A binder for this site on nitrilotriacetate monooxygenase component B faces a mixed surface of basic side chains, small polar groups and aromatic rings. Any polar group it covers gives up water, so the problem is to repay that cost with well-placed partners while fitting the nonpolar parts.

Target sequence: MSAAHAFEPSPDHSRDLRTAFGCFGTGVTVICAQTPDGPVGMTANSFSAISLDPPLVLWAPSSSSKRHAAFVSAEHFCVHILAADQLSMARHFASNGTDFDAFDWYKGPLGAPTLRGCIAEFHCDTDAIHPAGDHSLILGLVRRVVHRANGKNGLLFDQSRFGQFSPTGPADQ

Starting 65-residue minibinder: MKESDKAKIESLLLLYQTDDPEERFKKLKKLGVSVEAQYEYFKEDKSLKKLFLKVLKKHGIKIKE

Folding the sequences together gives this model.
């Protein structure tokens, strides 16, 4: 019989709840949008592919982020799926969303800032925005895709650590 | 740098999305992440280093670069 830590979500257990959420490994994205004040980017691990027809994706910025207003007001955005060798980009846009000078970027096909070298890009119209507690759920209608089939692993985030996928090996039998 | 310090910083940035440099500094200190460990993390990115040093200056903290 294994020991388990059971609890009801509350302000007193917010760290325990986030630890439990962190057990679900995710990819890592940088989402970019253009604002009147310049480009904005945000590292997020909330990305999900939702629908093939229509082609929909989602992600969720925190309402408390200084960048939240930029994304909920944006008509277009670009989702970048990061490769495992793009850890420095992930760290940068997790911490500061407005300094693009360190990176090679350009205006993408829908006008959103686009970062070079990612393994996939989804250029989106903002389709819908829904309040979701302390986050906003943002749906994107995917209008253009770039996929770089170069054999690189995606960057992963699991239990508060960045890493990359390692396939399970052959069974020892 | 200690892996536990790195995990605390990365959790605060990605999961909590605490992107205000002042609030981030205070929260990391409360979690036991030293000023030196924070500097080691942020110094690798020119703009993040600049923001971090600006917070230290505001608090009158000097650090060995």
């Amino acid at each position: 019989m294994s020991a388990a830590h059971a609890f009801e979500p509350s302000p007193d257990h917010s760290r325990d709840l986030r630890t439990a959420f962190g057990c679900f490994g995710t990819g890592v994205t940088v989402i970019c949008a253009q604002t009147p004040d310049g480009p904005v980017g945000m590292t997020a691990n909330s990305f999900s592919a939702i629908s093939l027809d229509p082609p929909l994706v989602l992600w969720a910025p925190s309402s408390s982020s200084k960048r939240h207003a930029a994304f909920v007001s944006a008509e277009h955005f670009c989702v970048h799926i990061l490769a495992a060798d793009q850890l420095s980009m992930a760290r940068h846009f997790a911490s500061n969303g407005t300094d693009f000078d360190a990176f090679d970027w350009y205006k993408g096909p829908l006008g959103a800032p686009t970062l070079r070298g990612c393994i996939a890009e989804f250029h989106c119209d903002t389709d819908a925005i829904h309040p979701a507690g302390d986050h906003s759920l943002i749906l994107g209608l995917v209008r253009r895709v770039v996929h770089r089939a170069n054999g690189k692993n995606g960057l992963l985030f699991d239990q508060s650590r960045f890493g990359q996928f390692s396939p399970t090996g052959p069974a020892d039998q | 740098m200690k892996e536990s310090d790195k995990a605390k910083i990365e959790s605060l940035l990605l999961l909590y999305q605490t992107d205000d440099p002042e609030e981030r500094f205070k929260k990391l200190k409360k979690l036991g992440v030293s000023v030196e460990a924070q500097y080691e993390y942020f110094k690798e990115d020119k703009s993040l280093k600049k923001l971090f040093l600006k917070v230290l200056k505001k608090h009158g903290i000097k650090i060995k670069e």

All structures and binding outcomes here come from computational prediction rather than measurement. Each round makes replacements in the incumbent, the best binder so far, and is judged against it.

## Round 1: A7E

How is the A7E variant predicted to bind compared with the incumbent?

Result: About as well, so A7 stays. In the binder's first helix, alanine only grazes target S160. Glutamate rests against target S160 and R161 but forms no salt bridge, which may explain the indifference.

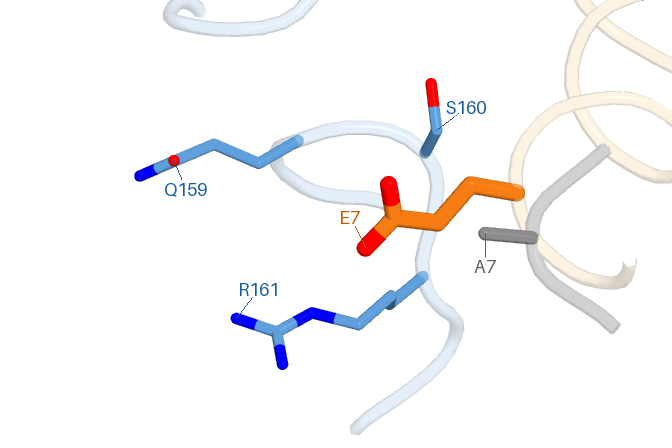
A7E near target S160 and R161, with the old side chain gray, the new one orange and target residues blue. Each close-up shows one of several predicted models, with close polar atoms joined by dashes; the discussion ignores those that don't recur across predictions.

## Round 2: L48S

Is L48S predicted to be deleterious to binding?

Result: No, it is highly advantageous and is carried forward. Leucine in the binder's fourth helix lies against target S95 and N96, whereas serine hydrogen-bonds to S95. A small hydroxyl probably suits this polar patch better than hydrocarbon does.

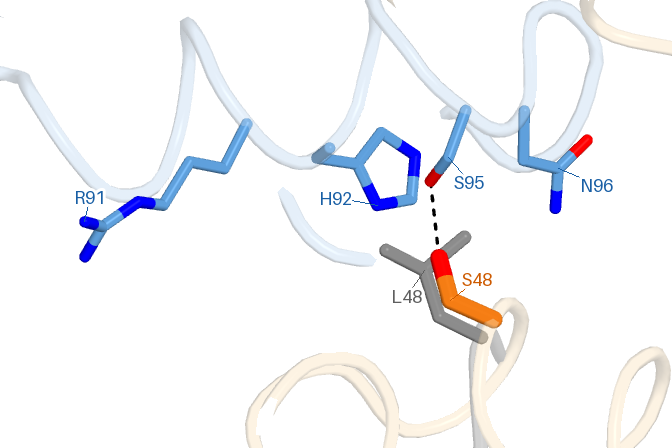
L48S beside target S95 and N96.

## Round 3: E10D

Does E10D leave predicted binding increased, decreased or unchanged?

Result: Increased, and D10 joins the incumbent. Both acids, on the first helix, form a salt bridge with target R91 and touch target F157 and F162. The shorter one may seat the binder better, since binder R24 gains a hydrogen bond to target S95.

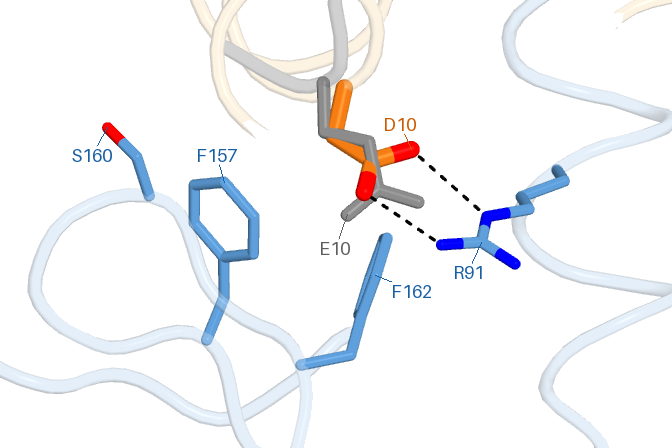
E10D with target R91, F157 and F162.

## Round 4: S48Y

Is the S48Y variant predicted to be affinity-enhancing, affinity-reducing or neutral?

Result: Strongly affinity-reducing, so S48 stays. Tyrosine leans on target S95 without serine's hydrogen bond, and binder L13 and R24 also lose contacts with S95. As with leucine, bulk seems unwelcome here.

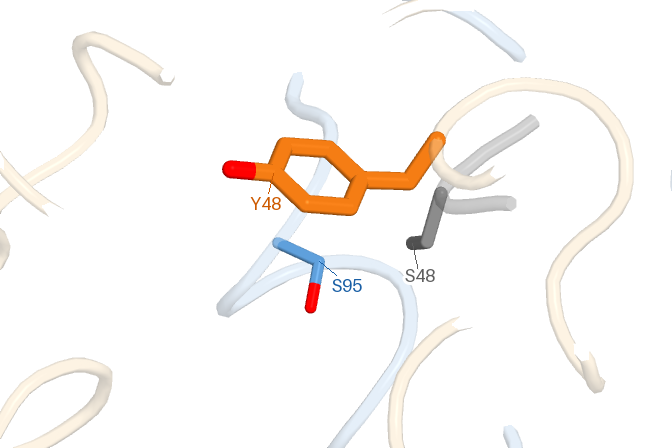
S48Y beside target S95.

## Round 5: D19E

Does the D19E variant gain or lose predicted affinity?

Result: It loses a great deal, and D19 stays. Either acid in this binder loop hydrogen-bonds to target S65 and the K66 backbone and pairs with target R67. Glutamate also lies against K66, while binder D20 stops doing so. The extra methylene may crowd the loop, but the contacts hardly explain so large a loss.

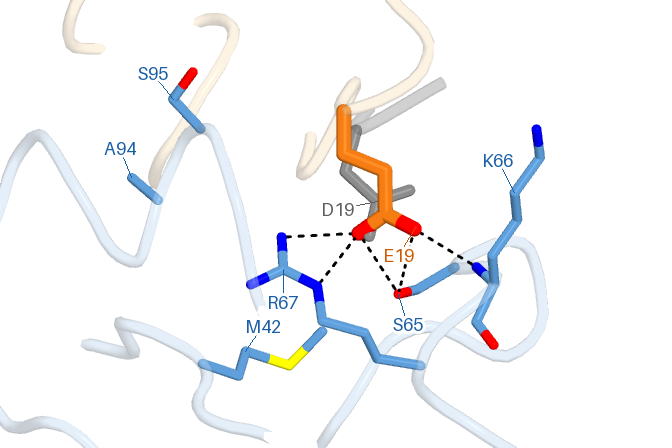
D19E with target S65, K66 and R67.

## Round 6: L15N

How does the L15N variant's predicted binding compare with the incumbent's?

Result: It is tighter, and N15 is adopted. Leucine on the first helix touches target F157. Asparagine instead meets target R18 and hydrogen-bonds to target N45 and S160, suggesting that an amide satisfies polar neighbours that leucine cannot.

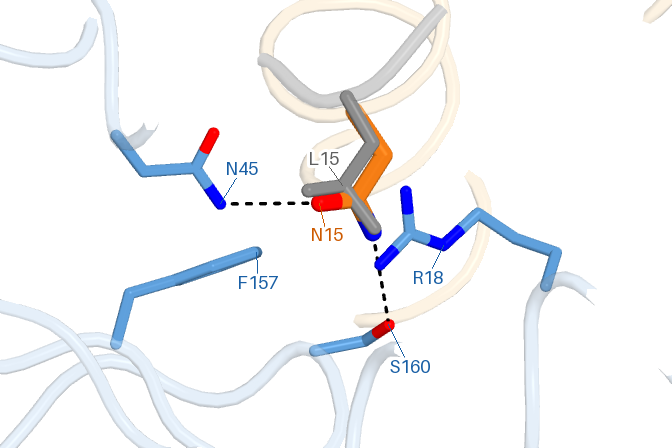
L15N among target R18, N45, F157 and S160.

## Round 7: D45L

Is D45L expected to harm binding?

Result: Yes, it is deleterious and is dropped. Aspartate, in the loop before the binder's fourth helix, hydrogen-bonds to target H92 and rests against it. Leucine cannot make that bond and touches target R91 instead, apparently a poor trade.

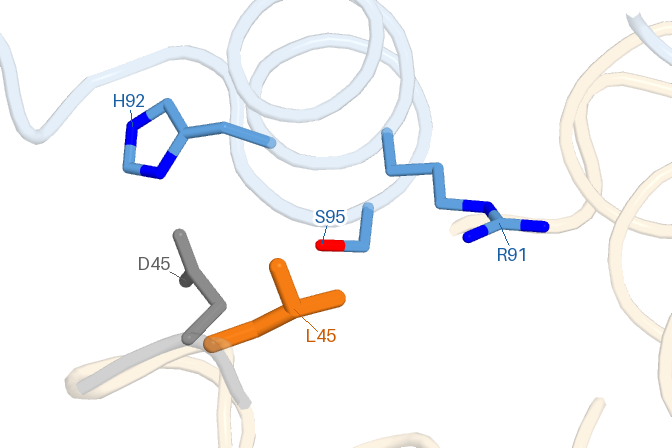
D45L near target R91 and H92.

## Round 8: D45E

Is predicted binding increased, decreased or unchanged by D45E?

Result: Sharply decreased, so D45 stays. Glutamate keeps both the hydrogen bond and the packing with target H92, leaving the loss unexplained by contacts. Since it fares even worse than leucine, aspartate's length or its effect on loop shape may matter more than the bond alone.

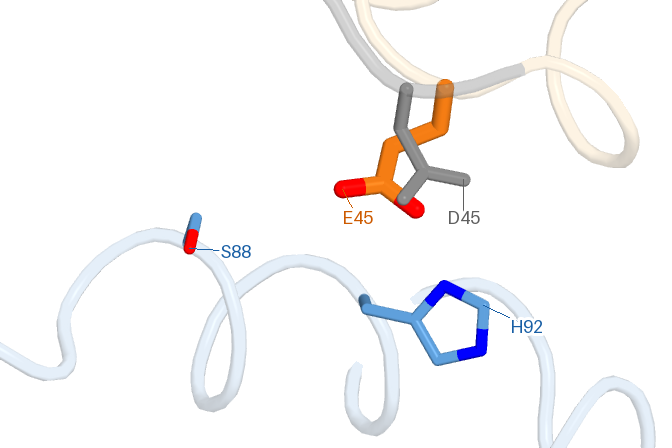
D45E beside target H92.

## Round 9: Q17K

Should the Q17K variant be classed as affinity-enhancing, affinity-reducing or neutral?

Result: Strongly affinity-reducing in the model, and Q17 is kept. Just past the binder's first helix, glutamine touches target M42 and S62 and hydrogen-bonds to the S62 backbone. Lysine retains only the S62 packing. The lost bond and a positive charge near basic target residues are plausible causes.

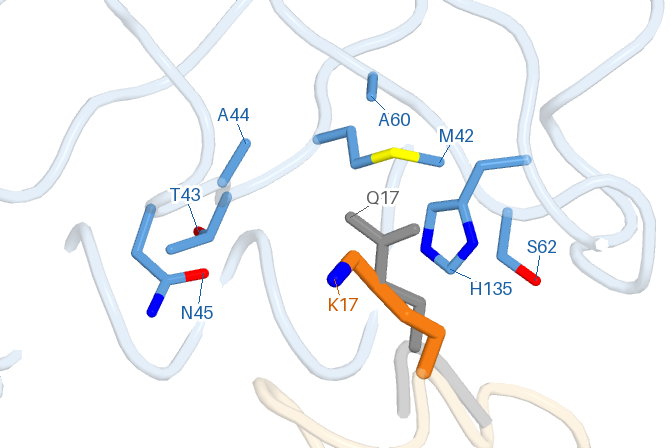
Q17K near target M42 and S62.

## Round 10: D10I

Is the D10I variant predicted to gain or lose affinity?

Result: It loses heavily, so D10 remains. Isoleucine still meets target F157 and F162 but gives up the salt bridge to target R91. Both acids tried here make that bridge, so charge pairing appears more valuable than added hydrophobicity.

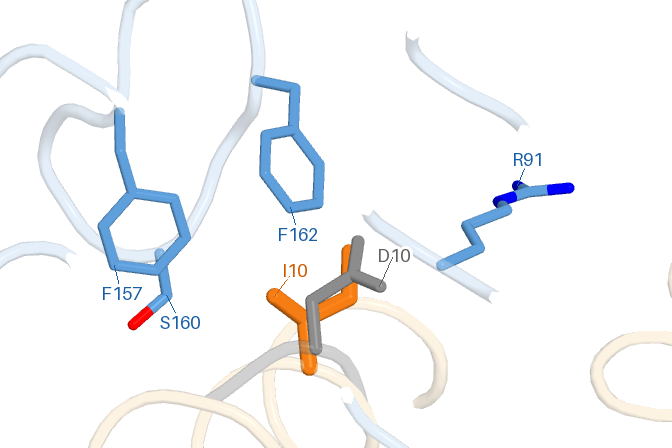
D10I with target R91, F157 and F162.

## Round 11: L14Y

How tightly is the L14Y variant expected to bind relative to the incumbent?

Result: Far more weakly, and L14 stays. From the first helix, leucine nestles among target T43, A44, N45, F157 and F162. Tyrosine leaves A44 and N45, reaches A90 and A94, and hydrogen-bonds to the backbone of A90 and R91. Despite those bonds, the ring is probably too large for this pocket.

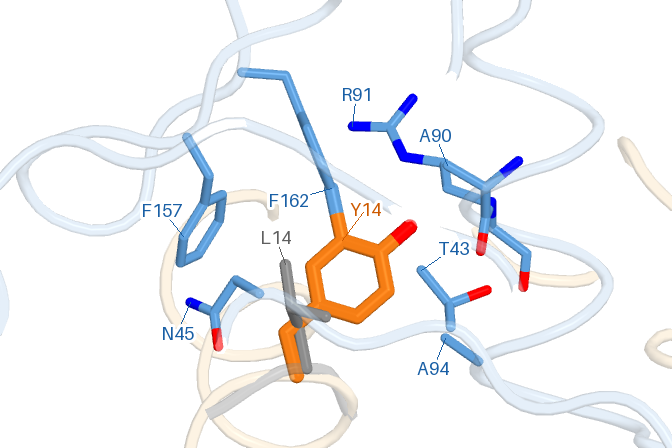
L14Y among target T43, A90, R91, F157 and F162.

## Round 12: R24K

Is R24K deleterious to predicted binding?

Result: Yes, and R24 is retained. From the binder's second helix, both residues hydrogen-bond to the side chain and backbone of target S95. The cost may lie elsewhere, as binder N15 loses its bonds to target N45 and S160.

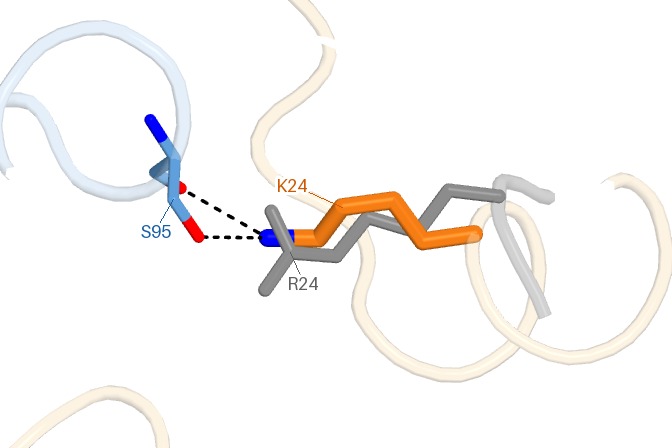
R24K beside target S95.

## Round 13: K6D+R24S+S48L

Does K6D+R24S+S48L increase, decrease or preserve predicted binding?

Result: It decreases binding, and the incumbent stands. In the first helix, D6 scarcely reaches target R91, which K6 lay against. Binder S24 has no lasting target contact, and L48 trades the hydrogen bond to target S95 for packing on S95 and N96. Round 2 makes L48 a suspect, but these effects cannot be separated.

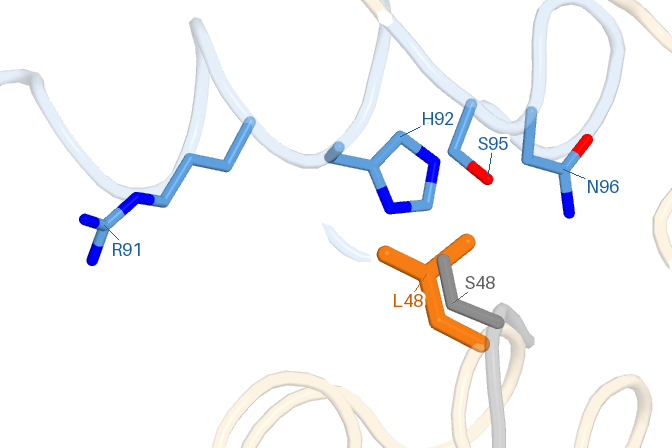
S48L, one of this round's replacements, beside target S95 and N96.

## Round 14: L14I

Is the L14I variant affinity-enhancing, affinity-reducing or neutral in the prediction?

Result: About neutral, so L14 stays. Isoleucine keeps target T43, N45, F157 and F162, missing only A44. The pocket seems to tolerate different branching at the same size.

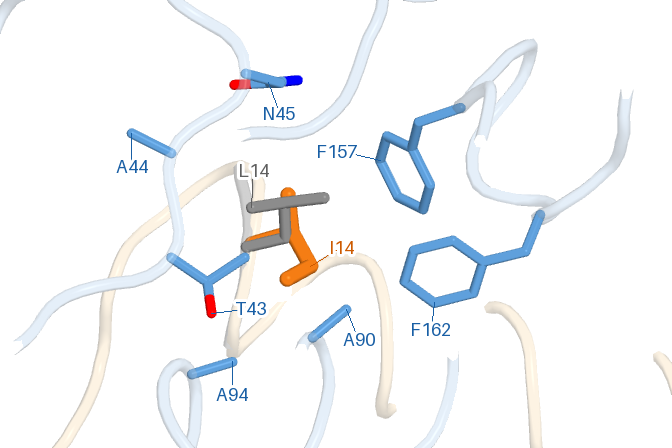
L14I among target T43, A44, N45, F157 and F162.

## Round 15: Y16P

Does the Y16P variant gain or lose computed affinity?

Result: It loses substantially and is set aside. Tyrosine at the end of the first helix lies against target R18, whereas proline merely brushes target S62. Binder Q17 also loses its hold on S62, so proline may distort the backbone as well as removing the ring.

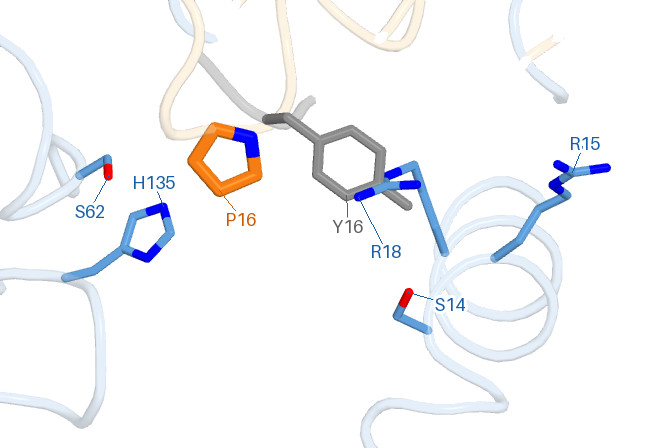
Y16P near target R18 and S62.

## Round 16: K6I+A7E+R24Q

How is the K6I+A7E+R24Q variant predicted to bind compared with the incumbent?

Result: More tightly, and all three replacements are kept. Binder I6 largely gives up lysine's contact with target R91, E7 meets target R161, and Q24 keeps only the backbone bond to target S95. Binder S48 gains a bond to target N96. Less positive charge against a basic surface may help, but no single replacement can be credited, and A7E alone was about neutral in an earlier incumbent.

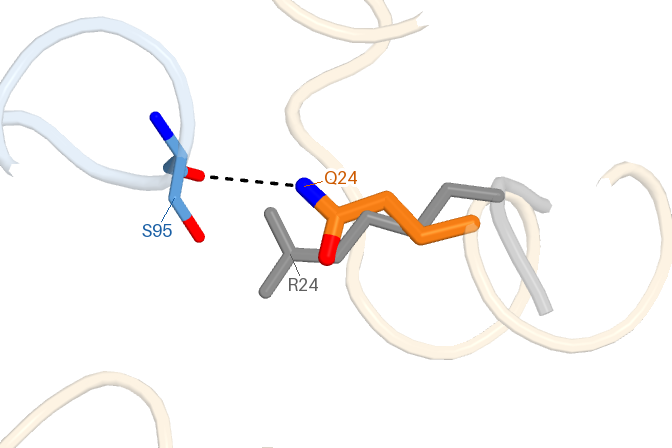
R24Q, one of this round's replacements, beside target S95.

## What the target wants

The best design carries K6I+A7E+E10D+L15N+R24Q+L48S and is predicted to bind far better than the start, with a confidently modelled interface.

Final sequence: MKESDIEKIDSLLLNYQTDDPEEQFKKLKKLGVSVEAQYEYFKEDKSSKKLFLKVLKKHGIKIKE

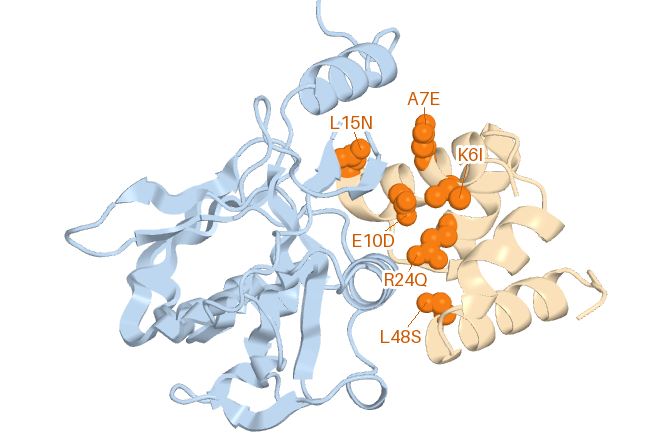
The final complex, with the target pale blue, the binder pale orange and side chains that differ from the start as orange spheres.

The predictions favor leucine or isoleucine at binder position 14, in the pocket by target F157 and F162. Around it they favor short acids: binder D10 for target R91, D19 for target S65 through R67, and D45 for target H92. Neutral polar groups suit binder N15 by target S160, Q17 by target S62, and S48 by target S95 and N96. Binder Y16 is best left against target R18. Binder D20 and Y41 also engage target K66 and R91 respectively, though neither is varied.

The predictions disfavor bulk at binder position 48, tyrosine at 14, proline at 16, lysine at 17 or 24, and the hydrophobic replacements tried at 10 and 45. Matching charge is not enough, since aspartate is predicted to beat glutamate at 10, 19 and 45.